Client: The target is a VOC domain-containing protein: MTARGSAASIAPHTPCSHPLGRIAMLHHLSLGVSAIDTSVTFYDAVLGALGYVRVWSDLAPGTDDQAVGYGWAGGGDKLALKQSTAVPLAAGAGFHLAFSAASTAAVDAFYAAALQYGGRCNGAPGLRPDYGDDYYAAFVIDPDGHRIEAVHNQPAG
The starting nanobody, numbered sequentially along its chain, is: QLQLVESGGGLVQAGGSMRLSCAASGTISDYKMGWHRQAPGKQRELVAKIKGDKAYYDDSVKGRFTISRDNTKNTVYLQMNSLKVEDTAVYYCAANDKEYHRPAYWGQGTQVTVSS

This is the structural model for those sequences.
């Protein structure tokens, strides 16, 4: 890698990284959950199917601020779950959170895990041609009513 | 930006004691302060947290570890007694706003190794 084209490199040292051309638009998201132990069981399974892991947790008993974070191993969290007493927790129709999947098999596994661990179907795995020829997705509703999706949107080999 | 620097880790025999310190670069009185630990192959898990004057602990350390803070020195401590081999981990200091559950700041960590 010989080229370095970062404006951030005007400091005395010129770092090279893939973020030079692109920074992720969404830094992270947080969702409120009513029973964090139930939600951790669900999200460990569905996000695990997509290759994401729980990267930090605070499940200390007797507190009202329990929370966990999910992301890539060794990285920072991109999704946090927060124990909450707020009502309603889910925004309902019109809002959903879509996770990237590396393959159609990962989308299928995400869906199967969701149904096994207390989620509900909101759209079985399959192509969604209205979103593009390669858009393969599944839609589920988590234990608190949060609408979530896994999507593989890359040309099939 | 609040910077957190841990110190006091090292090698200790099972049954022994150790005190970790976390020096903050600014005022910590309005933050929830905590210690998390990460054993090899594990996630980073809360050990203890302090909100105002109240302390909370994971069940695995309750009765053995004590978190405290000195707001005049912007420092948080973790006193670890009756150490066990399973307490071996990198220990991280963390800080966040009391209403924001996600930690906003992490230290770089200090290694604690408990030998049998």
């Amino acid at each position: 890698m010989t080229a370095r084209g970062s404006a951030a490199s005007i400091a005395p040292h010129t770092p090279c990284s893939h973020p030079l051309g692109r920074i992720a638009m969404l830094h992270h998201l947080s969702l409120g959950v009513s029973a964090i132990d139930t939600s951790v069981t669900f999200y460990d399974a569905v996000l695990g199917a997509l290759g994401y892991v729980r990267v930090w947790s605070d499940l200390a008993p007797g507190t009202d601020d329990q929370a966990v974070g999910y992301g890539w191993a060794g990285g920072g969290d991109k999704l946090a779950l927060k124990q909450s007493t707020a009502v309603p927790l889910a925004a309902g129709a019109g809002f959903h959170l879509a996770f990237s999947a590396a393959s159609t098999a990962a989308v299928d596994a995400f869906y199967a895990a969701a149904l096994q661990y207390g989620g509900r179907c909101n759209g079985a795995p399959g192509l969604r041609p209205d979103y593009g020829d390669d858009y393969y997705a599944a839609f589920v509703i988590d234990p608190d009513g949060h609408r979530i999706e896994a999507v593989h949107n890359q040309p099939a080999g | 930006q609040l910077q957190l620097v841990e110190s006091g880790g090292g090698l200790v025999q099972a049954g022994g004691s150790m005190r970790l310190s976390c020096a903050a670069s600014g005022t910590i009185s309005d933050y929830k302060m905590g210690w998390h630990r990460q054993a090899p192959g594990k996630q980073r898990e809360l050990v203890a947290k302090i909100k105002g004057d109240k302390a909370y602990y994971d069940d695995s350390v309750k009765g053995r570890f004590t978190i405290s803070r000195d707001n005049t020195k912007n420092t948080v401590y973790l006193q670890m007694n009756s150490l066990k081999v399973e307490d071996t981990a990198v220990y991280y200091c963390a800080a966040n706003d009391k209403e924001y559950h996600r930690p906003a700041y992490w230290g770089q960590g200090t290694q604690v190794t408990v030998s049998s």

Consultant: Every structure and binding change here is a computational prediction, not a measurement.

Client: The binder's Tyr57, in CDR2, only grazes target Ala60 and Pro61. Predict the consequence of phenylalanine in its place for target engagement.

Consultant: Probably no change, so tyrosine stays. Phenylalanine grazes the same pair, suggesting the hydroxyl adds little.

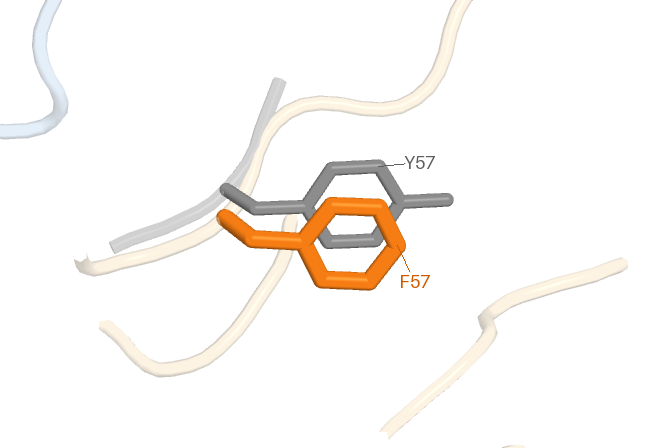
Phenylalanine (orange) in place of Tyr57 (gray), with no target residue, blue in other close-ups, near enough to draw. Here and below, any dashes link polar atoms that lie close in one sampled model; the text follows the consensus of the predictions, so the two can differ.

Client: The binder's Asn96, in CDR3, has no steady target contact. Could arginine in its place cost some grip?

Consultant: No, the predicted grip tightens, making this the best design so far. Arg96 forms a salt bridge with target Asp58 and a hydrogen bond to the backbone of target Asp65, while binder Lys32 gives up its Asp58 bridge. A long, positive side chain probably suits this acidic patch.

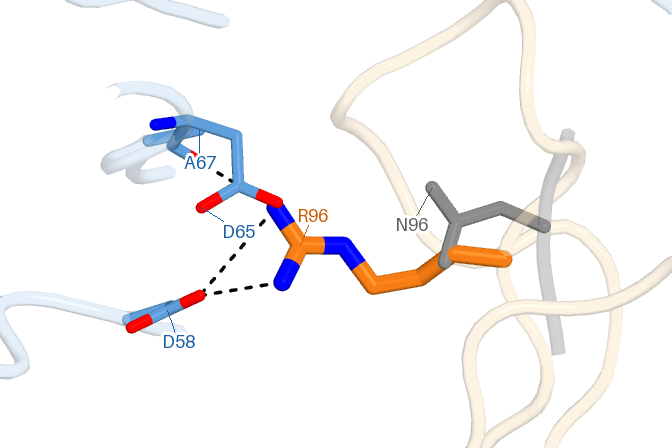
Arginine in place of Asn96, with target Asp58, Asp65 and Ala67.

Client: Binder Tyr105, in CDR3, also lacks a steady contact. Tell me what asparagine in its place does to affinity.

Consultant: It lowers predicted affinity sharply. Asparagine finds no partner either, and binder Gln43 loses contact with target Arg54. The contacts hardly explain so large a drop; perhaps the ring supports the loop's shape.

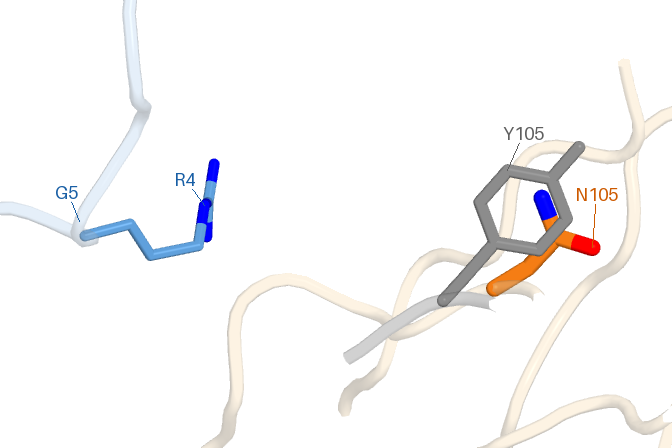
Asparagine in place of Tyr105, with target Arg4 and Gly5.

Client: Lys49, in CDR2, forms salt bridges with target Asp58 and Asp65 and a hydrogen bond with Thr63. Does alanine in its place do anything to binding at all?

Consultant: Yes, it greatly weakens predicted binding. Alanine holds none of those partners. Binder Lys32 regains its bridge to Asp58, but apparently cannot make up for the missing lysine.

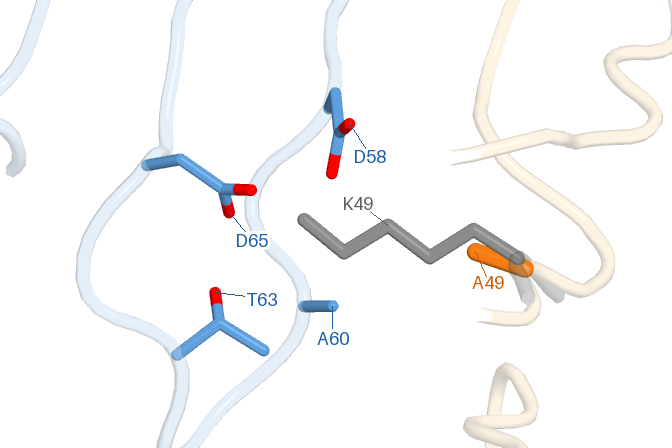
Alanine in place of Lys49, with target Asp58, Thr63 and Asp65.

Client: His101, in CDR3, rests against target Asp65, Ala67 and Lys82. Weaker or stronger: the binder with glycine in its place?

Consultant: Neither, by prediction, so histidine stays. Glycine only skims the target, but binder Tyr100 gains a backbone hydrogen bond to target Lys82, which may offset the lost packing.

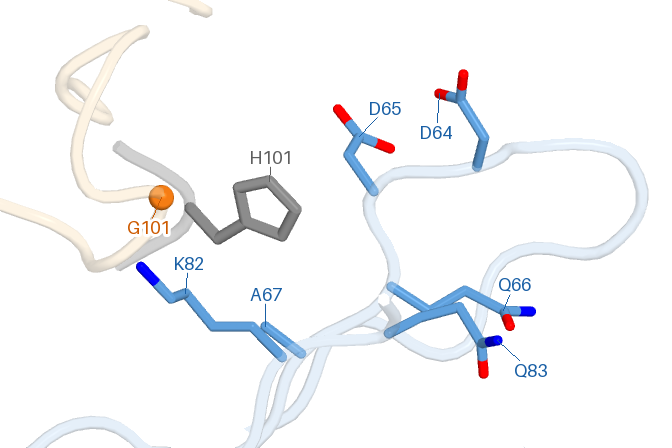
Glycine in place of His101, with target Asp65, Ala67 and Lys82.

Client: Predict the consequence for engagement of isoleucine in place of that same His101.

Consultant: Probably weaker engagement. Of histidine's target partners, isoleucine keeps only Lys82. A branched, greasy side chain may fit poorly in these largely polar surroundings.

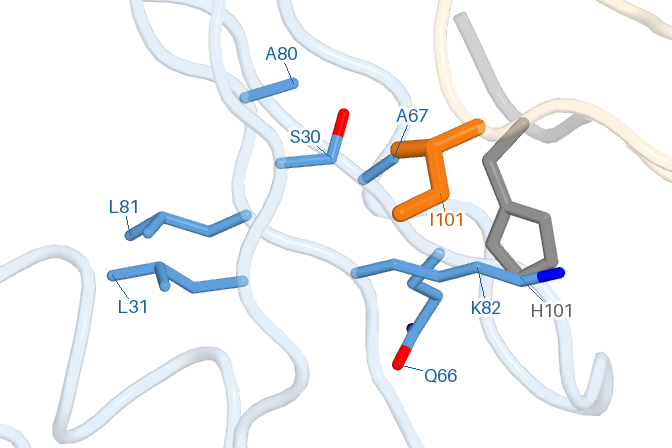
Isoleucine in place of His101, with target Gln66, Ala67 and Lys82.

Client: Could asparagine in place of His101 cost the binder some grip?

Consultant: No, the modelled grip tightens, and this mutant becomes the best design so far. Asn101 hydrogen-bonds to the backbone of target Asp65. Binder Tyr100 gains its backbone bond to target Lys82, and binder Arg102 trades contact with target Trp56 for a bond to the Asp77 backbone. The compact amide seems to favor this polar network.

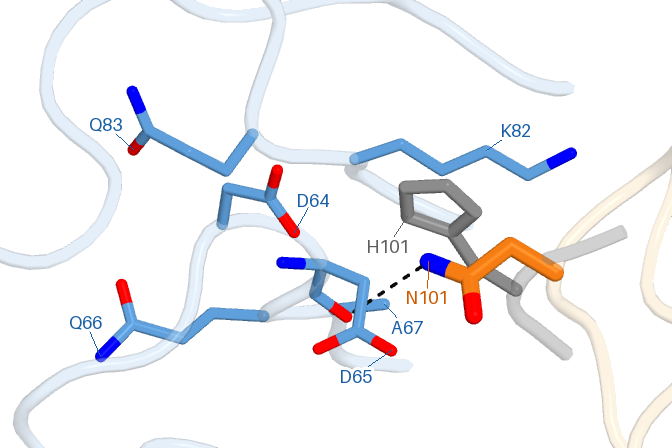
Asparagine in place of His101, with target Asp65, Ala67 and Lys82.

Client: Binder Arg96 holds target Asp58 and the Asp65 backbone. Weaker or stronger: the binder with phenylalanine in its place?

Consultant: Much weaker, as computed. The ring leans on target Trp56, but that apparently cannot replace arginine's salt bridge and hydrogen bond.

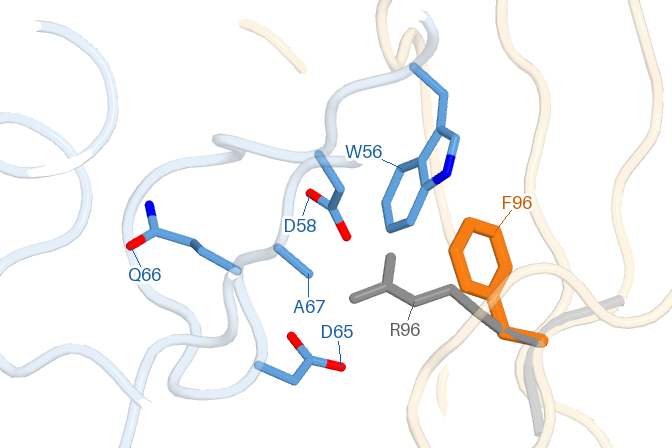
Phenylalanine in place of Arg96, with target Trp56, Asp58 and Asp65.

Client: Lys51, in CDR2, forms salt bridges with target Asp64 and Asp65, and binder Asn101 bonds to the Asp65 backbone. Tell me what tyrosine in place of Lys51, plus histidine in place of Asn101, does to affinity.

Consultant: The pair lowers predicted affinity. Tyr51 has no steady partner, and His101 resumes its earlier packing without the hydrogen bonds that came with asparagine. Undoing that favorable mutation probably contributes, though tyrosine's share is unclear.

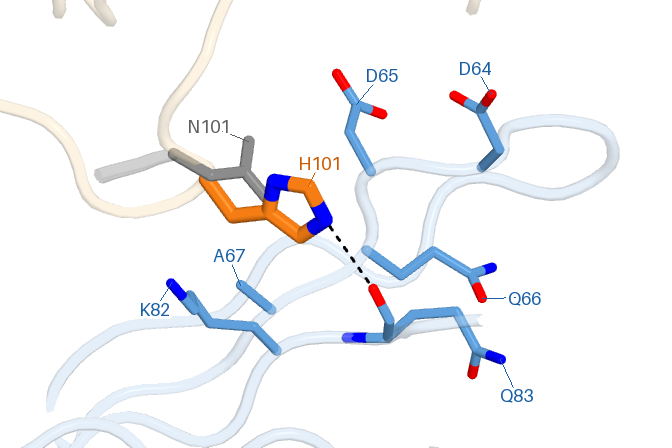
Histidine in place of Asn101, with target Asp65, Ala67 and Lys82.

Client: Does asparagine in place of Lys51, the partner of target Asp64 and Asp65, do anything to binding by itself?

Consultant: Not really, it is predicted to be neutral, and lysine stays. Asn51 loses the salt bridges, so they appear dispensable, perhaps because water competes for those charges.

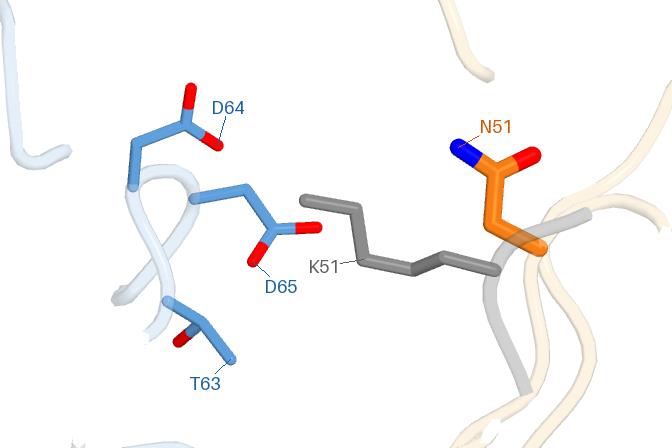
Asparagine in place of Lys51, with target Thr63, Asp64 and Asp65.

Client: Asp30, in CDR1, makes no lasting target contact. Predict the consequence of lysine in its place.

Consultant: Probably no change in engagement, so the mutation is not kept. Lysine finds no partner either, suggesting that positive charge needs to reach the acidic patch to help.

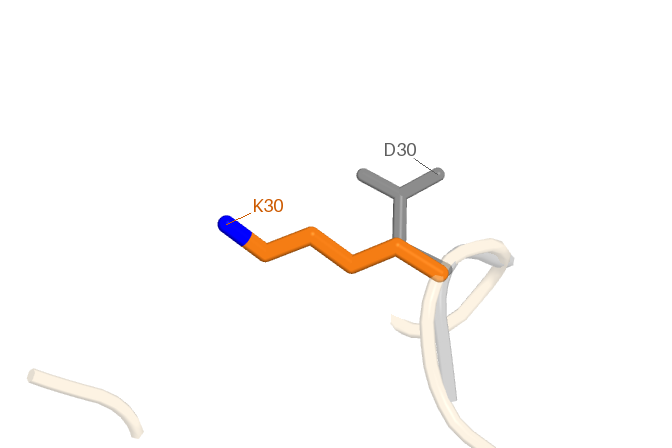
Lysine in place of Asp30, with the old binder laid onto the new pose and no target residue near enough to draw.

Client: Could proline in place of Arg96, which engages target Asp58 and Asp65, cost some grip?

Consultant: Yes, the predicted grip loosens. Proline makes no steady contact, and binder Asn101 and Arg102 lose their bonds to the target backbone. Lacking both charge and a hydrogen-bond donor, it probably cannot sustain the network.

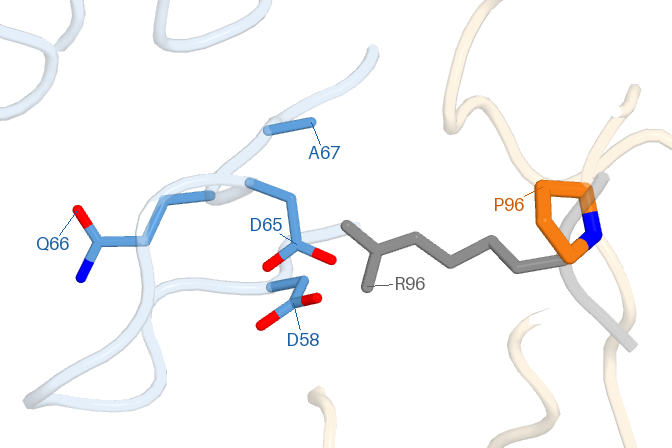
Proline in place of Arg96, with target Asp58 and Asp65.

Client: Binder Lys51 pairs with target Asp64 and Asp65, while Pro103, in CDR3, lies against target Trp56. Tell me what arginine in place of Lys51, plus methionine in place of Pro103, does to affinity.

Consultant: Together they raise predicted affinity, giving the best design so far. Arg51 bridges only to Asp65, Met103 keeps the Trp56 contact, and binder Leu46 gains contact with target Ala60. Flexible methionine may fit the tryptophan ring better, but neither mutation can be credited alone.

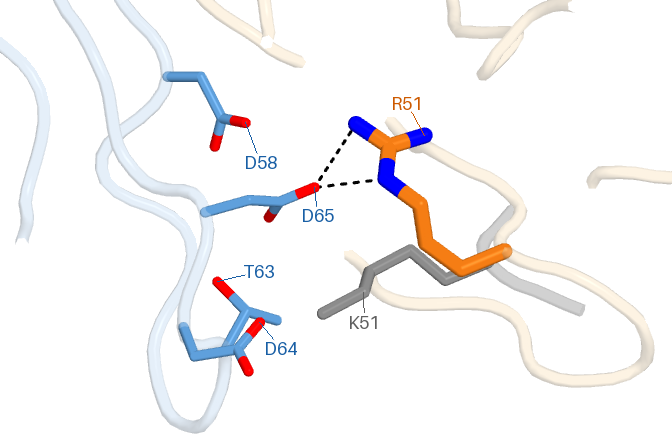
Arginine in place of Lys51, with target Asp58, Thr63, Asp64 and Asp65.

Client: Binder Asn101 now touches target Lys82 as well as bonding to the Asp65 backbone. Weaker or stronger: the binder with tyrosine in its place?

Consultant: Far weaker, by prediction. Tyrosine loses the hydrogen bond and merely brushes target His28 and Lys82, while binder Gln43 and Arg96 also shed contacts. The ring may be too large for this spot.

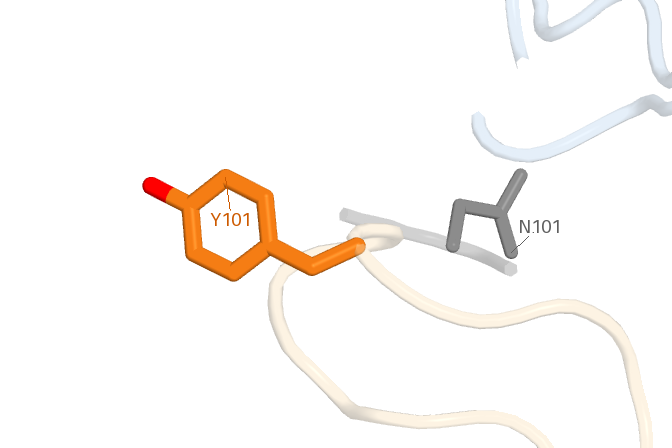
Tyrosine in place of Asn101, with the old binder laid onto the new pose and no target residue near enough to draw.

Client: Tyr56, in CDR2, touches target Thr63, and Arg102, in CDR3, contacts target His28 and forms a salt bridge with Asp77. Do serine in place of Tyr56 and tyrosine in place of Arg102 together do anything to binding?

Consultant: Yes, they weaken computed binding. Ser56 scarcely reaches Thr63, and Tyr102 only grazes target Lys82. Lost packing, the lost salt bridge or both could be responsible.

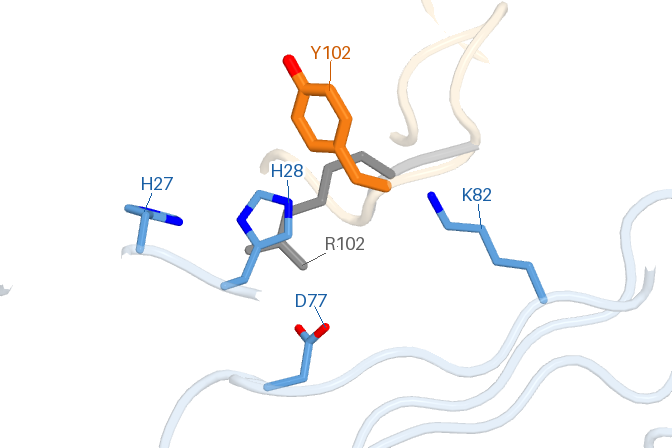
Tyrosine in place of Arg102, with target His27, His28, Asp77 and Lys82.

Client: Predict the consequence of serine in place of Asn101, which contacts target Asp65 and Lys82.

Consultant: Probably much weaker engagement. Serine still touches Lys82 but seems too short to bond to the Asp65 backbone, and binder Gln43 and Arg96 again lose contacts. Since glycine matches histidine in an earlier design, length alone is unlikely to explain the size of the drop.

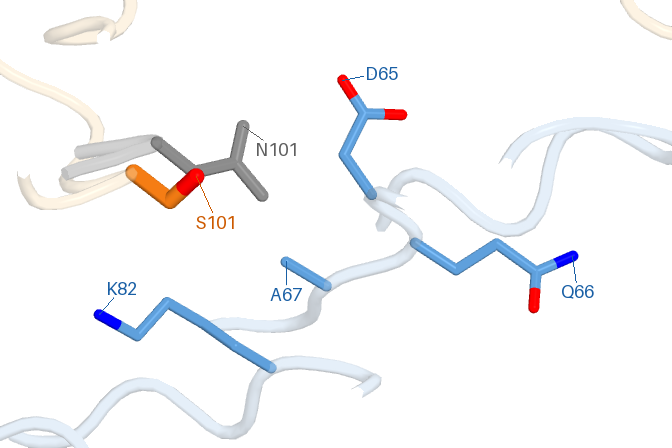
Serine in place of Asn101, with target Asp65, Ala67 and Lys82.

Client: Binder Tyr56 touches target Thr63, and binder Arg96 holds target Asp58 and Asp65. Could arginine in place of Tyr56, with tyrosine in place of Arg96, cost some grip?

Consultant: Yes, the modelled grip loosens greatly. Arg56 still touches Thr63, but Tyr96 only skims target Trp56, and binder Asn101 loses its bond to Asp65. Losing Arg96 is the likely cause, given the other mutants there, although this pair does not isolate it.

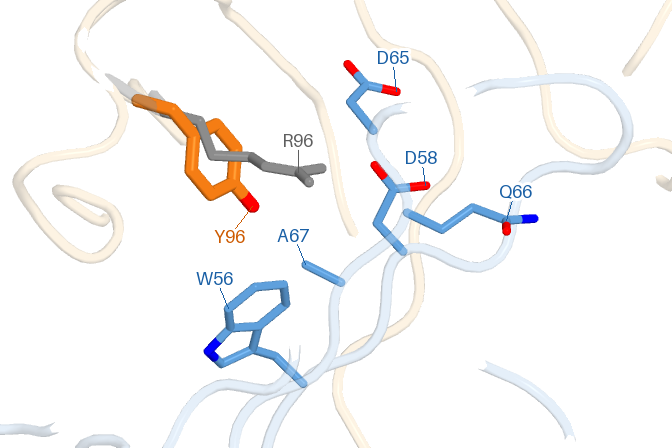
Tyrosine in place of Arg96, with target Trp56, Asp58 and Asp65.

Client: Which design is best overall?

Consultant: The one carrying Arg51, Arg96, Asn101 and Met103. It is predicted to bind far better than the start, with a confidently modelled interface. Its sequence is: QLQLVESGGGLVQAGGSMRLSCAASGTISDYKMGWHRQAPGKQRELVAKIRGDKAYYDDSVKGRFTISRDNTKNTVYLQMNSLKVEDTAVYYCAARDKEYNRMAYWGQGTQVTVSS

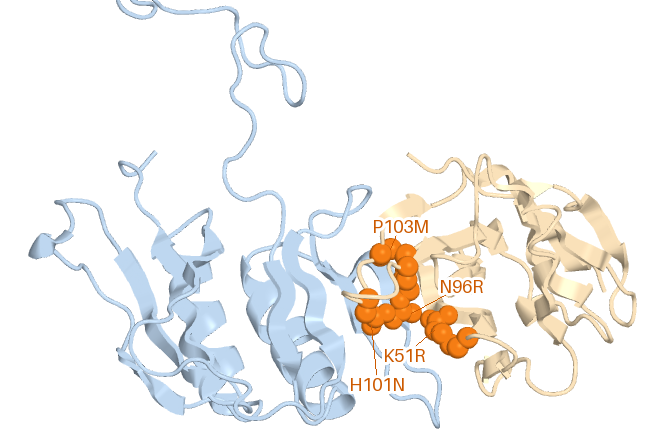
The final complex, with the target pale blue, the binder pale orange and side chains that differ from the start as orange spheres.

Client: What does this target want from a binder?

Consultant: The predictions favor positive side chains that reach target Asp58 and Asp65, above all binder Lys49 and Arg96. At binder position 101 they favor asparagine, whose amide bonds to the Asp65 backbone. Binder Arg51 and Met103 are favored as a pair, and Tyr56 and Arg102 fare better kept than replaced together.

In the models, framework Arg44 and Leu46 make backbone hydrogen bonds with the target strand spanning Val55 to Ser57, while hydrophobic binder Met103 and Trp106 cover target Trp56, though no mutant tests those framework residues.

The predictions argue against removing the charge at binder positions 49 or 96, putting isoleucine, tyrosine or serine at 101, or swapping Tyr105 for asparagine, even though that tyrosine has no steady target contact.